# A nanobody against a phage gp6-like head-tail connector protein

The target was a phage gp6-like head-tail connector protein from Dysgonomonas, possibly a single domain of it, and the binder was a nanobody. All structures and outcomes described here were computed from models of the interface, not measured.

Target sequence: MSKISTIEQIEALFMPTAFEIVKKQNPDIDDIDALSLSWKILWSASDLYDEAIENGQTESQALSIAFDLFSNTYQSIAS

Starting nanobody: QVKLEESGGGLVQAGGSLRLSCAASGSTSSINSMGWFRQAPGKEREFVADIILSRGKTYYADSVKGRFTIYRDNYKNTVYLQMNSLKPEDTAVYYCNAFDLPAIRQYWGQGTQVTVSS

Computed backbone of the complex, before any changes:
Amino acid sequence: MSKISTIEQIEALFMPTAFEIVKKQNPDIDDIDALSLSWKILWSASDLYDEAIENGQTESQALSIAFDLFSNTYQSIAS
Amino acid sequence: QVKLEESGGGLVQAGGSLRLSCAASGSTSSINSMGWFRQAPGKEREFVADIILSRGKTYYADSVKGRFTIYRDNYKNTVYLQMNSLKPEDTAVYYCNAFDLPAIRQYWGQGTQVTVSS
């Protein structure tokens, strides 16, 4: 499988998931507001990645921290 | 609960400037980011700018890059939108928005009208 840049990887893999989470939590939300909230989740993940890199963690560790945002969020909603 | 209180809107000539303010109060400890959206009559609400409060990372819509600047105060409970080189197309109701990361929830202000005359 070809490698994708970290920002593109986060967007491509997790934007549909973020949108699904938002729609599940807010069934009556319109698409523009759902998209805005989805981007806020992705920007938060990107910031967690950048913070981890600044703290001296590896790219793999930083990516794992960013992806844990979605894993923890999904578990919270599914309960 | 989070309450958002906007101010700073008004009427301005094209080429002019305004600064919007939004103060967050209530249970604000989990607010991750704050920003601005706008809605013109007959159009959908659109993203304008956002700032991650802890680290100051900013995001802008392409239509406002280079003209608008979002920034936060030292307490991270108030954000500002400095709007320069205003155009009639910027006319809209501007809504403050706050994002609660742990709850995956957003809050909206009441909106403040910005009108740019040609």

Residues are numbered sequentially along each chain, not by an antibody scheme.

The starting design lay against a largely helical surface. In CDR2, Arg55 and Lys57 faced an acidic stretch formed by the target's Asp47, Asp50, Glu51 and Glu54. The nanobody's Phe47, Asp50 and Tyr59 gathered around the target's Trp43, and its Asp50 also paired with the target's Lys40. CDR3 brought Phe99, Leu101 and Ile104 against a more hydrophobic patch that included the target's Leu37, Ile41 and Leu69.

Each round made one mutation in the template, meaning the best nanobody up to that point, and was judged against it.

## CDR2 and the acidic stretch

The first round introduced Ser54Arg, which raised predicted binding. The serine had only grazed the target's Asp47, whereas the arginine formed salt bridges with Asp47 and Glu51. A long, positive side chain probably suited this spot because it could reach carboxylates that serine could not. Elsewhere, the nanobody's Ile52 gained contact with the target's Trp43, and its Leu101 lost contact with Leu69. Arg54 joined the template.

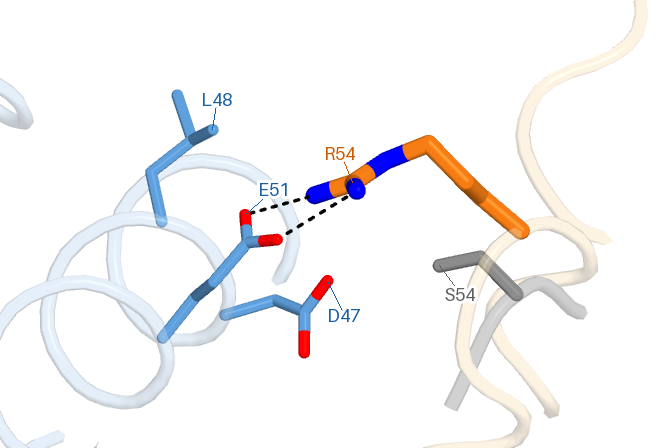
Ser54Arg near the target's Asp47, Leu48 and Glu51, with the old side chain in gray, the new one in orange and target residues in blue. These views use one predicted model apiece and draw its polar contacts as dashes; the text counts only contacts that most of the models share.

With Arg55His next door, the target was predicted to be held far more weakly. Arg55 had made salt bridges with the target's Asp47 and Glu54, hydrogen-bonded to the Asp47 backbone and rested against Glu51. Histidine still hydrogen-bonded to Asp47 and Glu51, but it is shorter and mostly uncharged, and the salt bridges disappeared. Hydrogen bonds seemed a poor substitute, and Arg55 stayed.

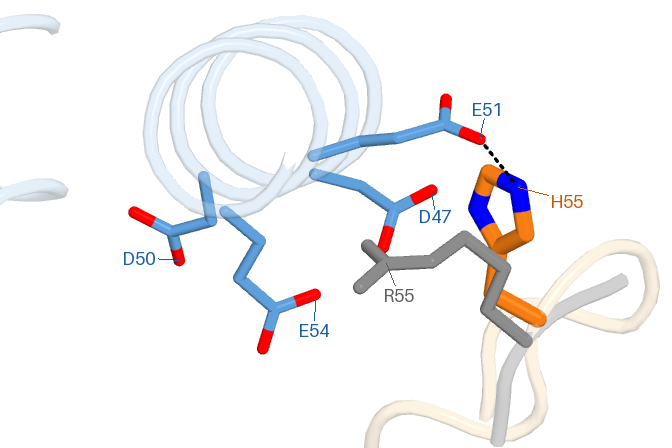
Arg55His beside the target's Asp47, Asp50, Glu51 and Glu54.

## Around the target's Gln25 and Glu51

Ala103Leu, in CDR3, seemed to leave predicted affinity about where it was. Both residues merely brushed the target's Gln25, so the extra hydrocarbon apparently found nothing to bury itself against. The template kept its alanine.

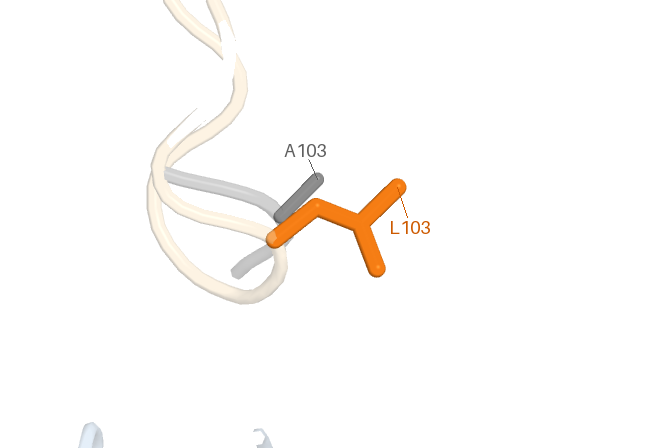
Ala103Leu, with no target residue close enough to be drawn.

Back in CDR2, the computed consequence of Arg55Tyr was a large loss. The tyrosine could not be placed with confidence, so its contacts offered no explanation. It did remove the charge that had paired with the target's Asp47 and Glu54, and it was not kept.

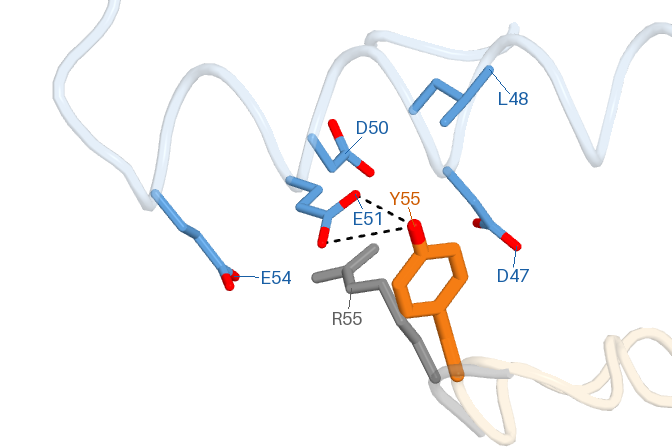
Arg55Tyr near the target's Asp47, Asp50, Glu51 and Glu54.

## The CDR3 face and the Asp47 helix

Ile104Val raised predicted binding. The isoleucine had touched the target's Ile21, Val22, Gln25, Ile41 and Thr73, and its backbone had hydrogen-bonded to Asn26. Valine, one methylene smaller, gave up Ile41 and Thr73 but kept the rest, while the backbone of neighbouring Ala103 gained a hydrogen bond to the target's Gln25. The smaller side chain may have let the loop settle more comfortably. Val104 was carried forward.

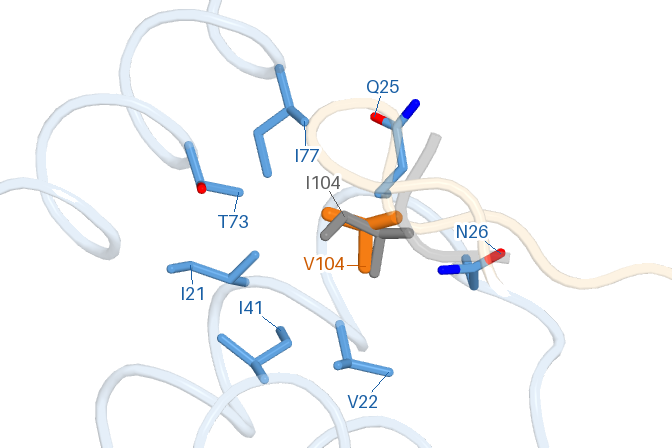
Ile104Val among the target's Ile21, Val22, Gln25, Asn26, Ile41 and Thr73.

Adopting Phe99Trp was expected to loosen the hold on the target greatly. Phe99 had lain against the target's Leu37, Ile41 and Lys40, whose long stem is itself greasy. Tryptophan kept those partners and added Ser44, and the nanobody's Gln106 gained a hydrogen bond to the target's Asp33 backbone. The contacts alone did not explain the loss, though the larger ring may have fitted awkwardly. Phe99 remained.

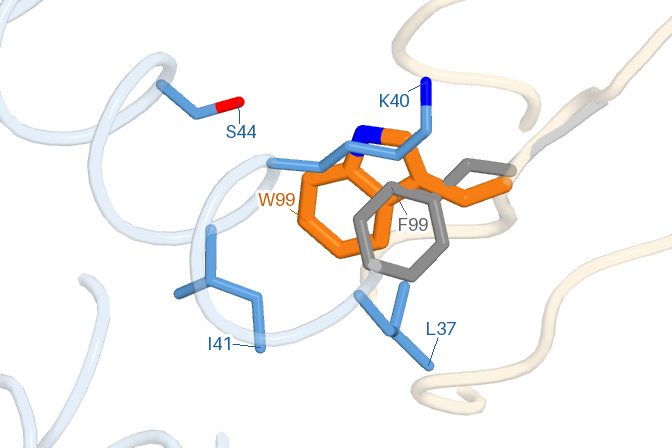
Phe99Trp against the target's Leu37, Lys40, Ile41 and Ser44.

Arg55Leu appeared to diminish modelled affinity sharply and was discarded. Leucine lay against the target's Asp47 and Glu51, as the arginine had, but could not form the salt bridges to Asp47 and Glu54. With the packing partners unchanged, the loss pointed to charge as the thing this position supplied.

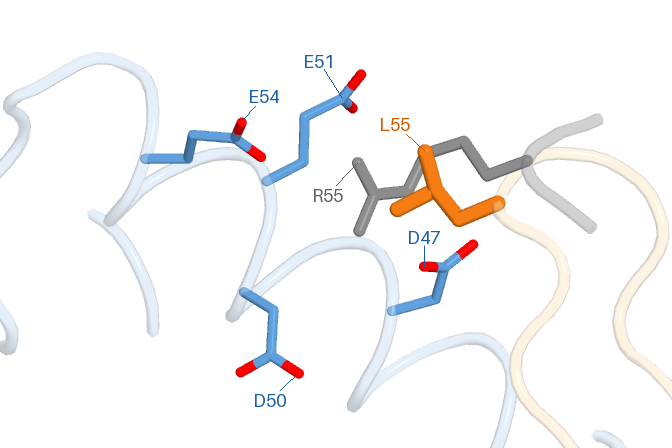
Arg55Leu facing the target's Asp47, Glu51 and Glu54.

For Phe99Glu, the predicted result was a large loss. Glutamate still touched the target's Leu37 and Lys40 but lost Ile41, and it formed no salt bridge with the lysine. The nanobody's Phe37 and Ile52 also lost contact with the target's Lys40 and Asp47, respectively. A carboxylate is costly to strip of water, which probably made it a bad replacement for a ring on this nonpolar patch. The template was unchanged.

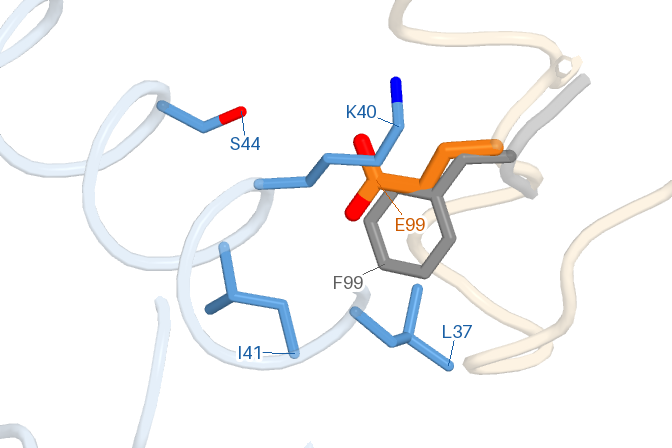
Phe99Glu beside the target's Leu37, Lys40 and Ile41.

## Along the target's C-terminal helix

Leu101Ala lowered predicted binding substantially. The leucine had reached the target's Leu69, while alanine made no lasting contact. Further along CDR3, Ala103 lost its backbone hydrogen bond to the target's Gln25, and Val104 lost Val22. New contacts from the nanobody's Ser33 and Tyr59 did not compensate. Leu101, which was retained, may have both covered hydrophobic surface and steadied the loop.

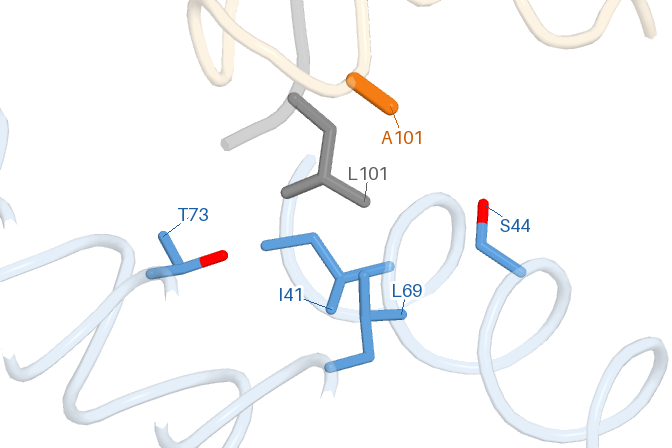
Leu101Ala near the target's Ile41, Ser44, Leu69 and Thr73.

With Pro102Trp in place, the modelled hold on the target was weaker. Proline had only skimmed the target's Thr73, Ser76 and Ile77, whereas tryptophan settled against Asn72 and Thr73. These polar partners offer a large ring little hydrophobic surface, and removing proline may also have made the loop floppier. Pro102 stayed.

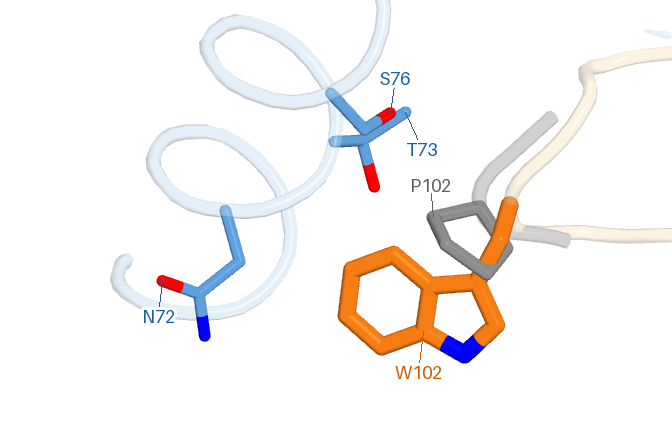
Pro102Trp alongside the target's Asn72, Thr73 and Ser76.

## Around the target's Trp43 and Leu37

Ile52His, in CDR2, seemed to reduce computed affinity and was dropped. Isoleucine had lain against the target's Trp43 and Asp47. Histidine kept Trp43 but exchanged Asp47 for Ser44, without gaining a hydrogen bond. A flat, polar ring was probably a poorer fit here than an aliphatic side chain.

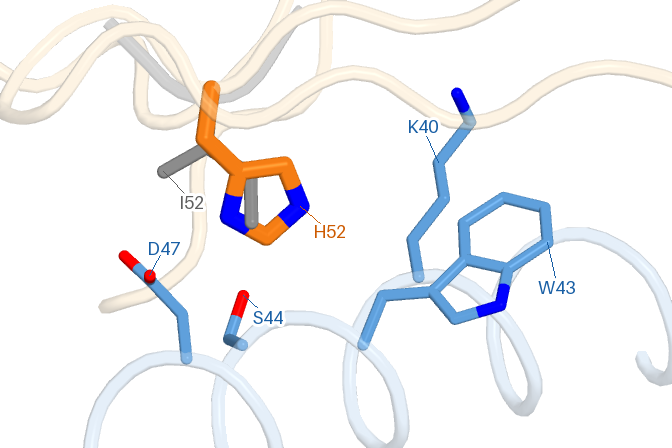
Ile52His next to the target's Trp43, Ser44 and Asp47.

Gln106His, in CDR3, also came out as a predicted loss. Glutamine had rested on the target's Leu37, and histidine touched both Leu37 and Ser36. Nothing in those contacts accounted for the decline, and the template kept Gln106.

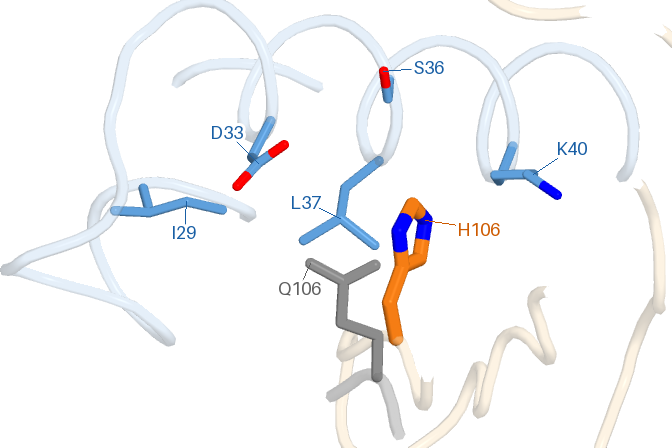
Gln106His near the target's Asp33, Ser36 and Leu37.

Ile52Leu raised predicted binding. Leucine touched the same target residues as isoleucine, Trp43 and Asp47, so the contacts did not reveal why. The two are isomers, and moving the branch one carbon farther from the backbone may have given a closer fit against the tryptophan. Leu52 entered the template.

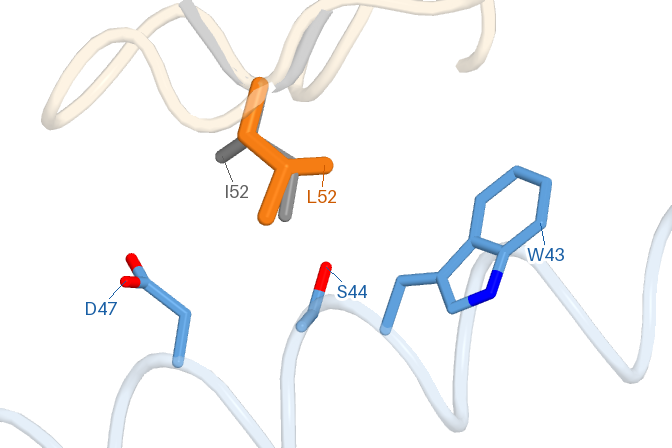
Ile52Leu against the target's Trp43, Ser44 and Asp47.

## The target's Ile41 and its neighbours

With Phe99Asn, the nanobody was expected to hold the target more weakly. Like glutamate, asparagine kept the target's Leu37 and Lys40 but lost Ile41, although its predicted penalty was milder. Taken with the tryptophan result, this suggested a site that needed both the nonpolar character and the particular size of phenylalanine, which stayed.

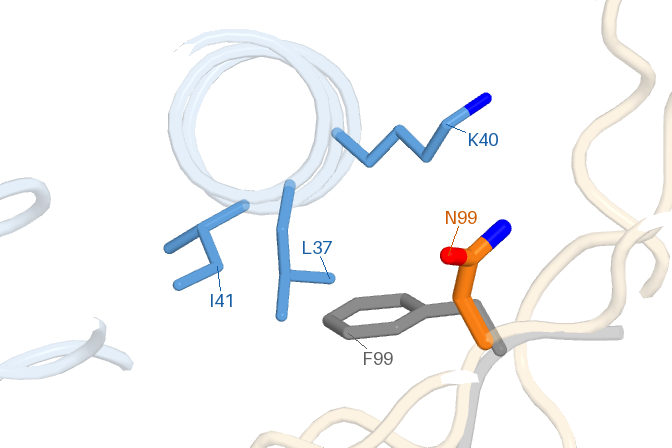
Phe99Asn beside the target's Leu37, Lys40 and Ile41.

Val104Ile, which restored the starting residue, appeared to diminish predicted affinity. Isoleucine regained the target's Ile41 and Thr73 while keeping Ile21, Val22, Gln25 and the backbone bond to Asn26. Valine was therefore preferred again, now with Leu52 present, and was kept. Touching more of the target did not amount to fitting it better.

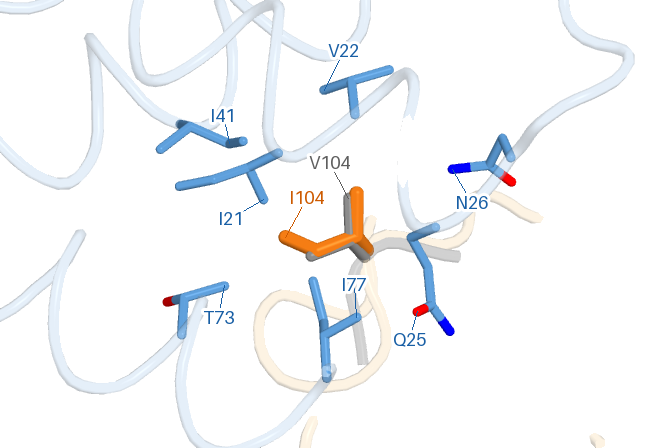
Val104Ile among the target's Ile21, Val22, Gln25, Ile41 and Thr73.

The computed effect of Val104Asp was a large loss. Aspartate gave up the packing against the target's Ile21, Val22 and Gln25 and the backbone bond to Asn26, and only grazed Leu37, Ile41 and Thr73. Ala103 lost its hydrogen bond to the target's Gln25 too, and new hydrogen bonds elsewhere did not make up the difference. Since aspartate is close to valine in size, its charge was the likelier problem in this hydrophobic niche. Val104 remained.

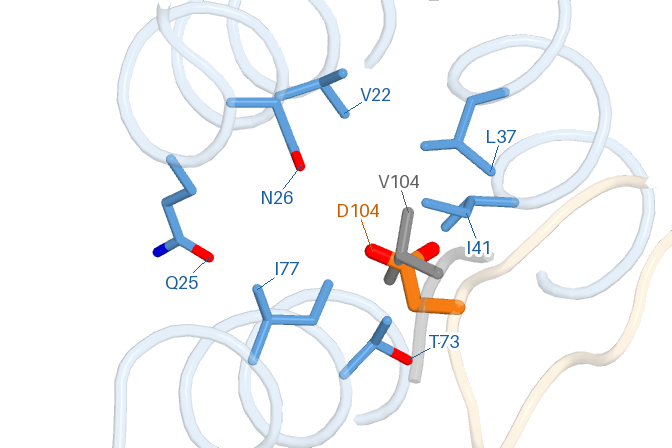
Val104Asp near the target's Val22, Gln25, Leu37, Ile41 and Thr73.

## From the target's Ser44 to Glu54

In CDR1, Asn32Leu lowered predicted binding. Asparagine had hydrogen-bonded to the target's Ser44, which leucine could only lean against. The nanobody's Leu52 also lost Trp43, while Leu101 gained Ile41. The serine hydroxyl seemed better served by a polar partner, and Asn32 stayed.

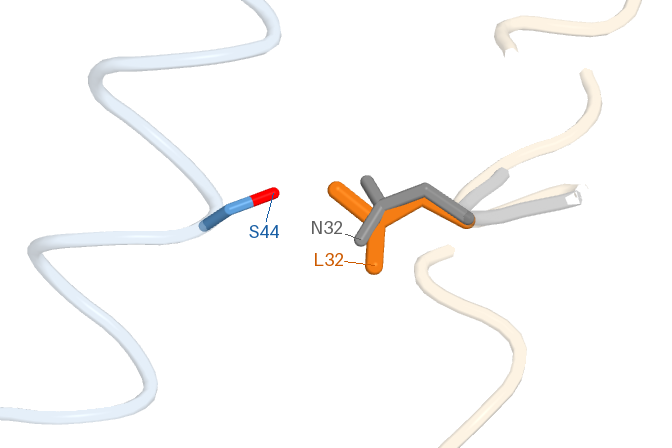
Asn32Leu opposite the target's Ser44.

With Arg54Tyr, the target was predicted to be held about equally tightly. The salt bridges to the target's Asp47 and Glu51 gave way to a hydrogen bond and packing against Glu51. Charge was thus apparently not essential at position 54, where the earlier gain over serine may have come from reaching the acidic stretch at all. With no clear advantage for tyrosine, the template kept Arg54.

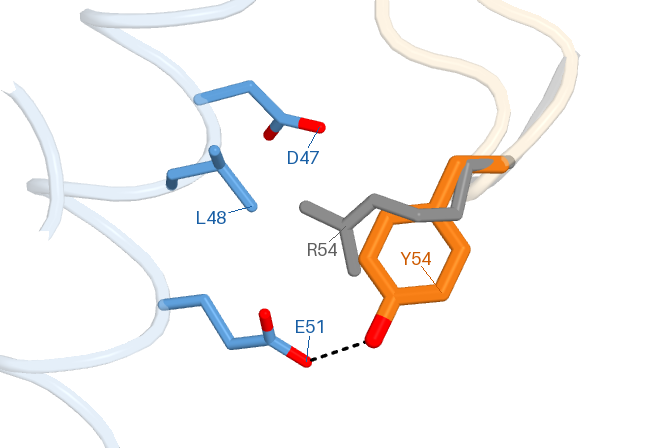
Arg54Tyr near the target's Asp47, Leu48 and Glu51.

Arg55Tyr, tried again now that the template carried Leu52 and Val104, seemed to cut modelled affinity severely. This time the tyrosine could be placed, hydrogen-bonding to and resting on the target's Glu51. The salt bridges to Asp47 and Glu54 were gone, and neighbouring Arg54 lost its own bridge to Asp47. The same kind of contact that had sufficed at position 54 apparently could not replace the charge at 55, and Arg55 was retained.

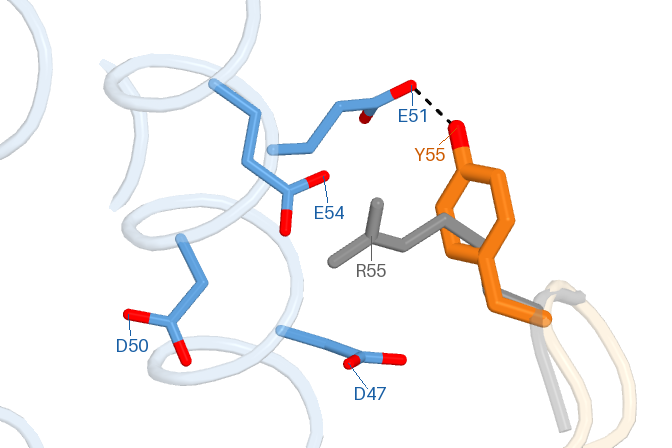
Arg55Tyr beside the target's Asp47, Asp50, Glu51 and Glu54.

## The resulting complex

The best design combined Ile52Leu, Ser54Arg and Ile104Val. It was predicted to bind far better than the starting nanobody, and its interface was modelled with confidence.

Final nanobody: QVKLEESGGGLVQAGGSLRLSCAASGSTSSINSMGWFRQAPGKEREFVADILLRRGKTYYADSVKGRFTIYRDNYKNTVYLQMNSLKPEDTAVYYCNAFDLPAVRQYWGQGTQVTVSS

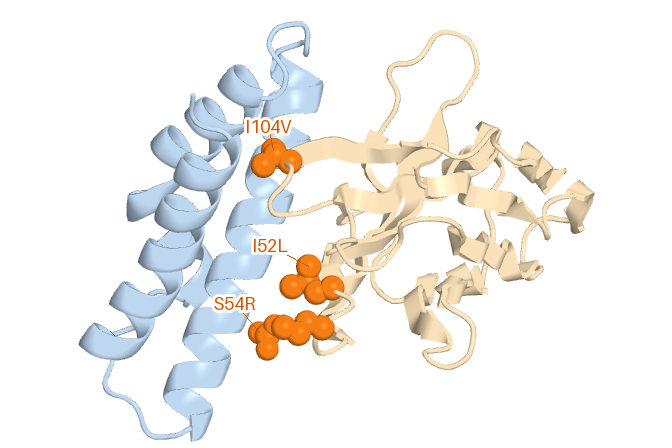
The whole final complex, with the target in pale blue, the nanobody in pale orange and the side chains that differ from the start as orange spheres.

## What this target wants from a binder

At the target's acidic stretch, the predictions favored arginine at nanobody position 55, bridging Asp47 and Glu54. Histidine, leucine and tyrosine all cost heavily there. Position 54 was more permissive, with arginine outperforming serine and tyrosine doing about as well as arginine.

On the hydrophobic surfaces, they favored nonpolar side chains of the right size and shape: Phe99 on the target's Leu37, Lys40 and Ile41, Leu101 on Leu69, Val104 against Ile21, Val22 and Gln25, and Leu52 on Trp43. They also preferred keeping the nanobody's Asn32 as a hydrogen-bond partner for the target's Ser44, along with Pro102 and Gln106. The nanobody's Phe47 and Tyr59 on Trp43, and its Asp50 and Asn97 on Lys40, persisted in the final model but were never varied.

The changes to avoid, according to the models, were acidic residues at nanobody positions 99 and 104, polar replacements at 52 and 99, and trimming Leu101 to alanine. Extra bulk was no remedy either, since tryptophan at 99 or 102 and isoleucine at 104 all made additional contact with the target while lowering predicted binding.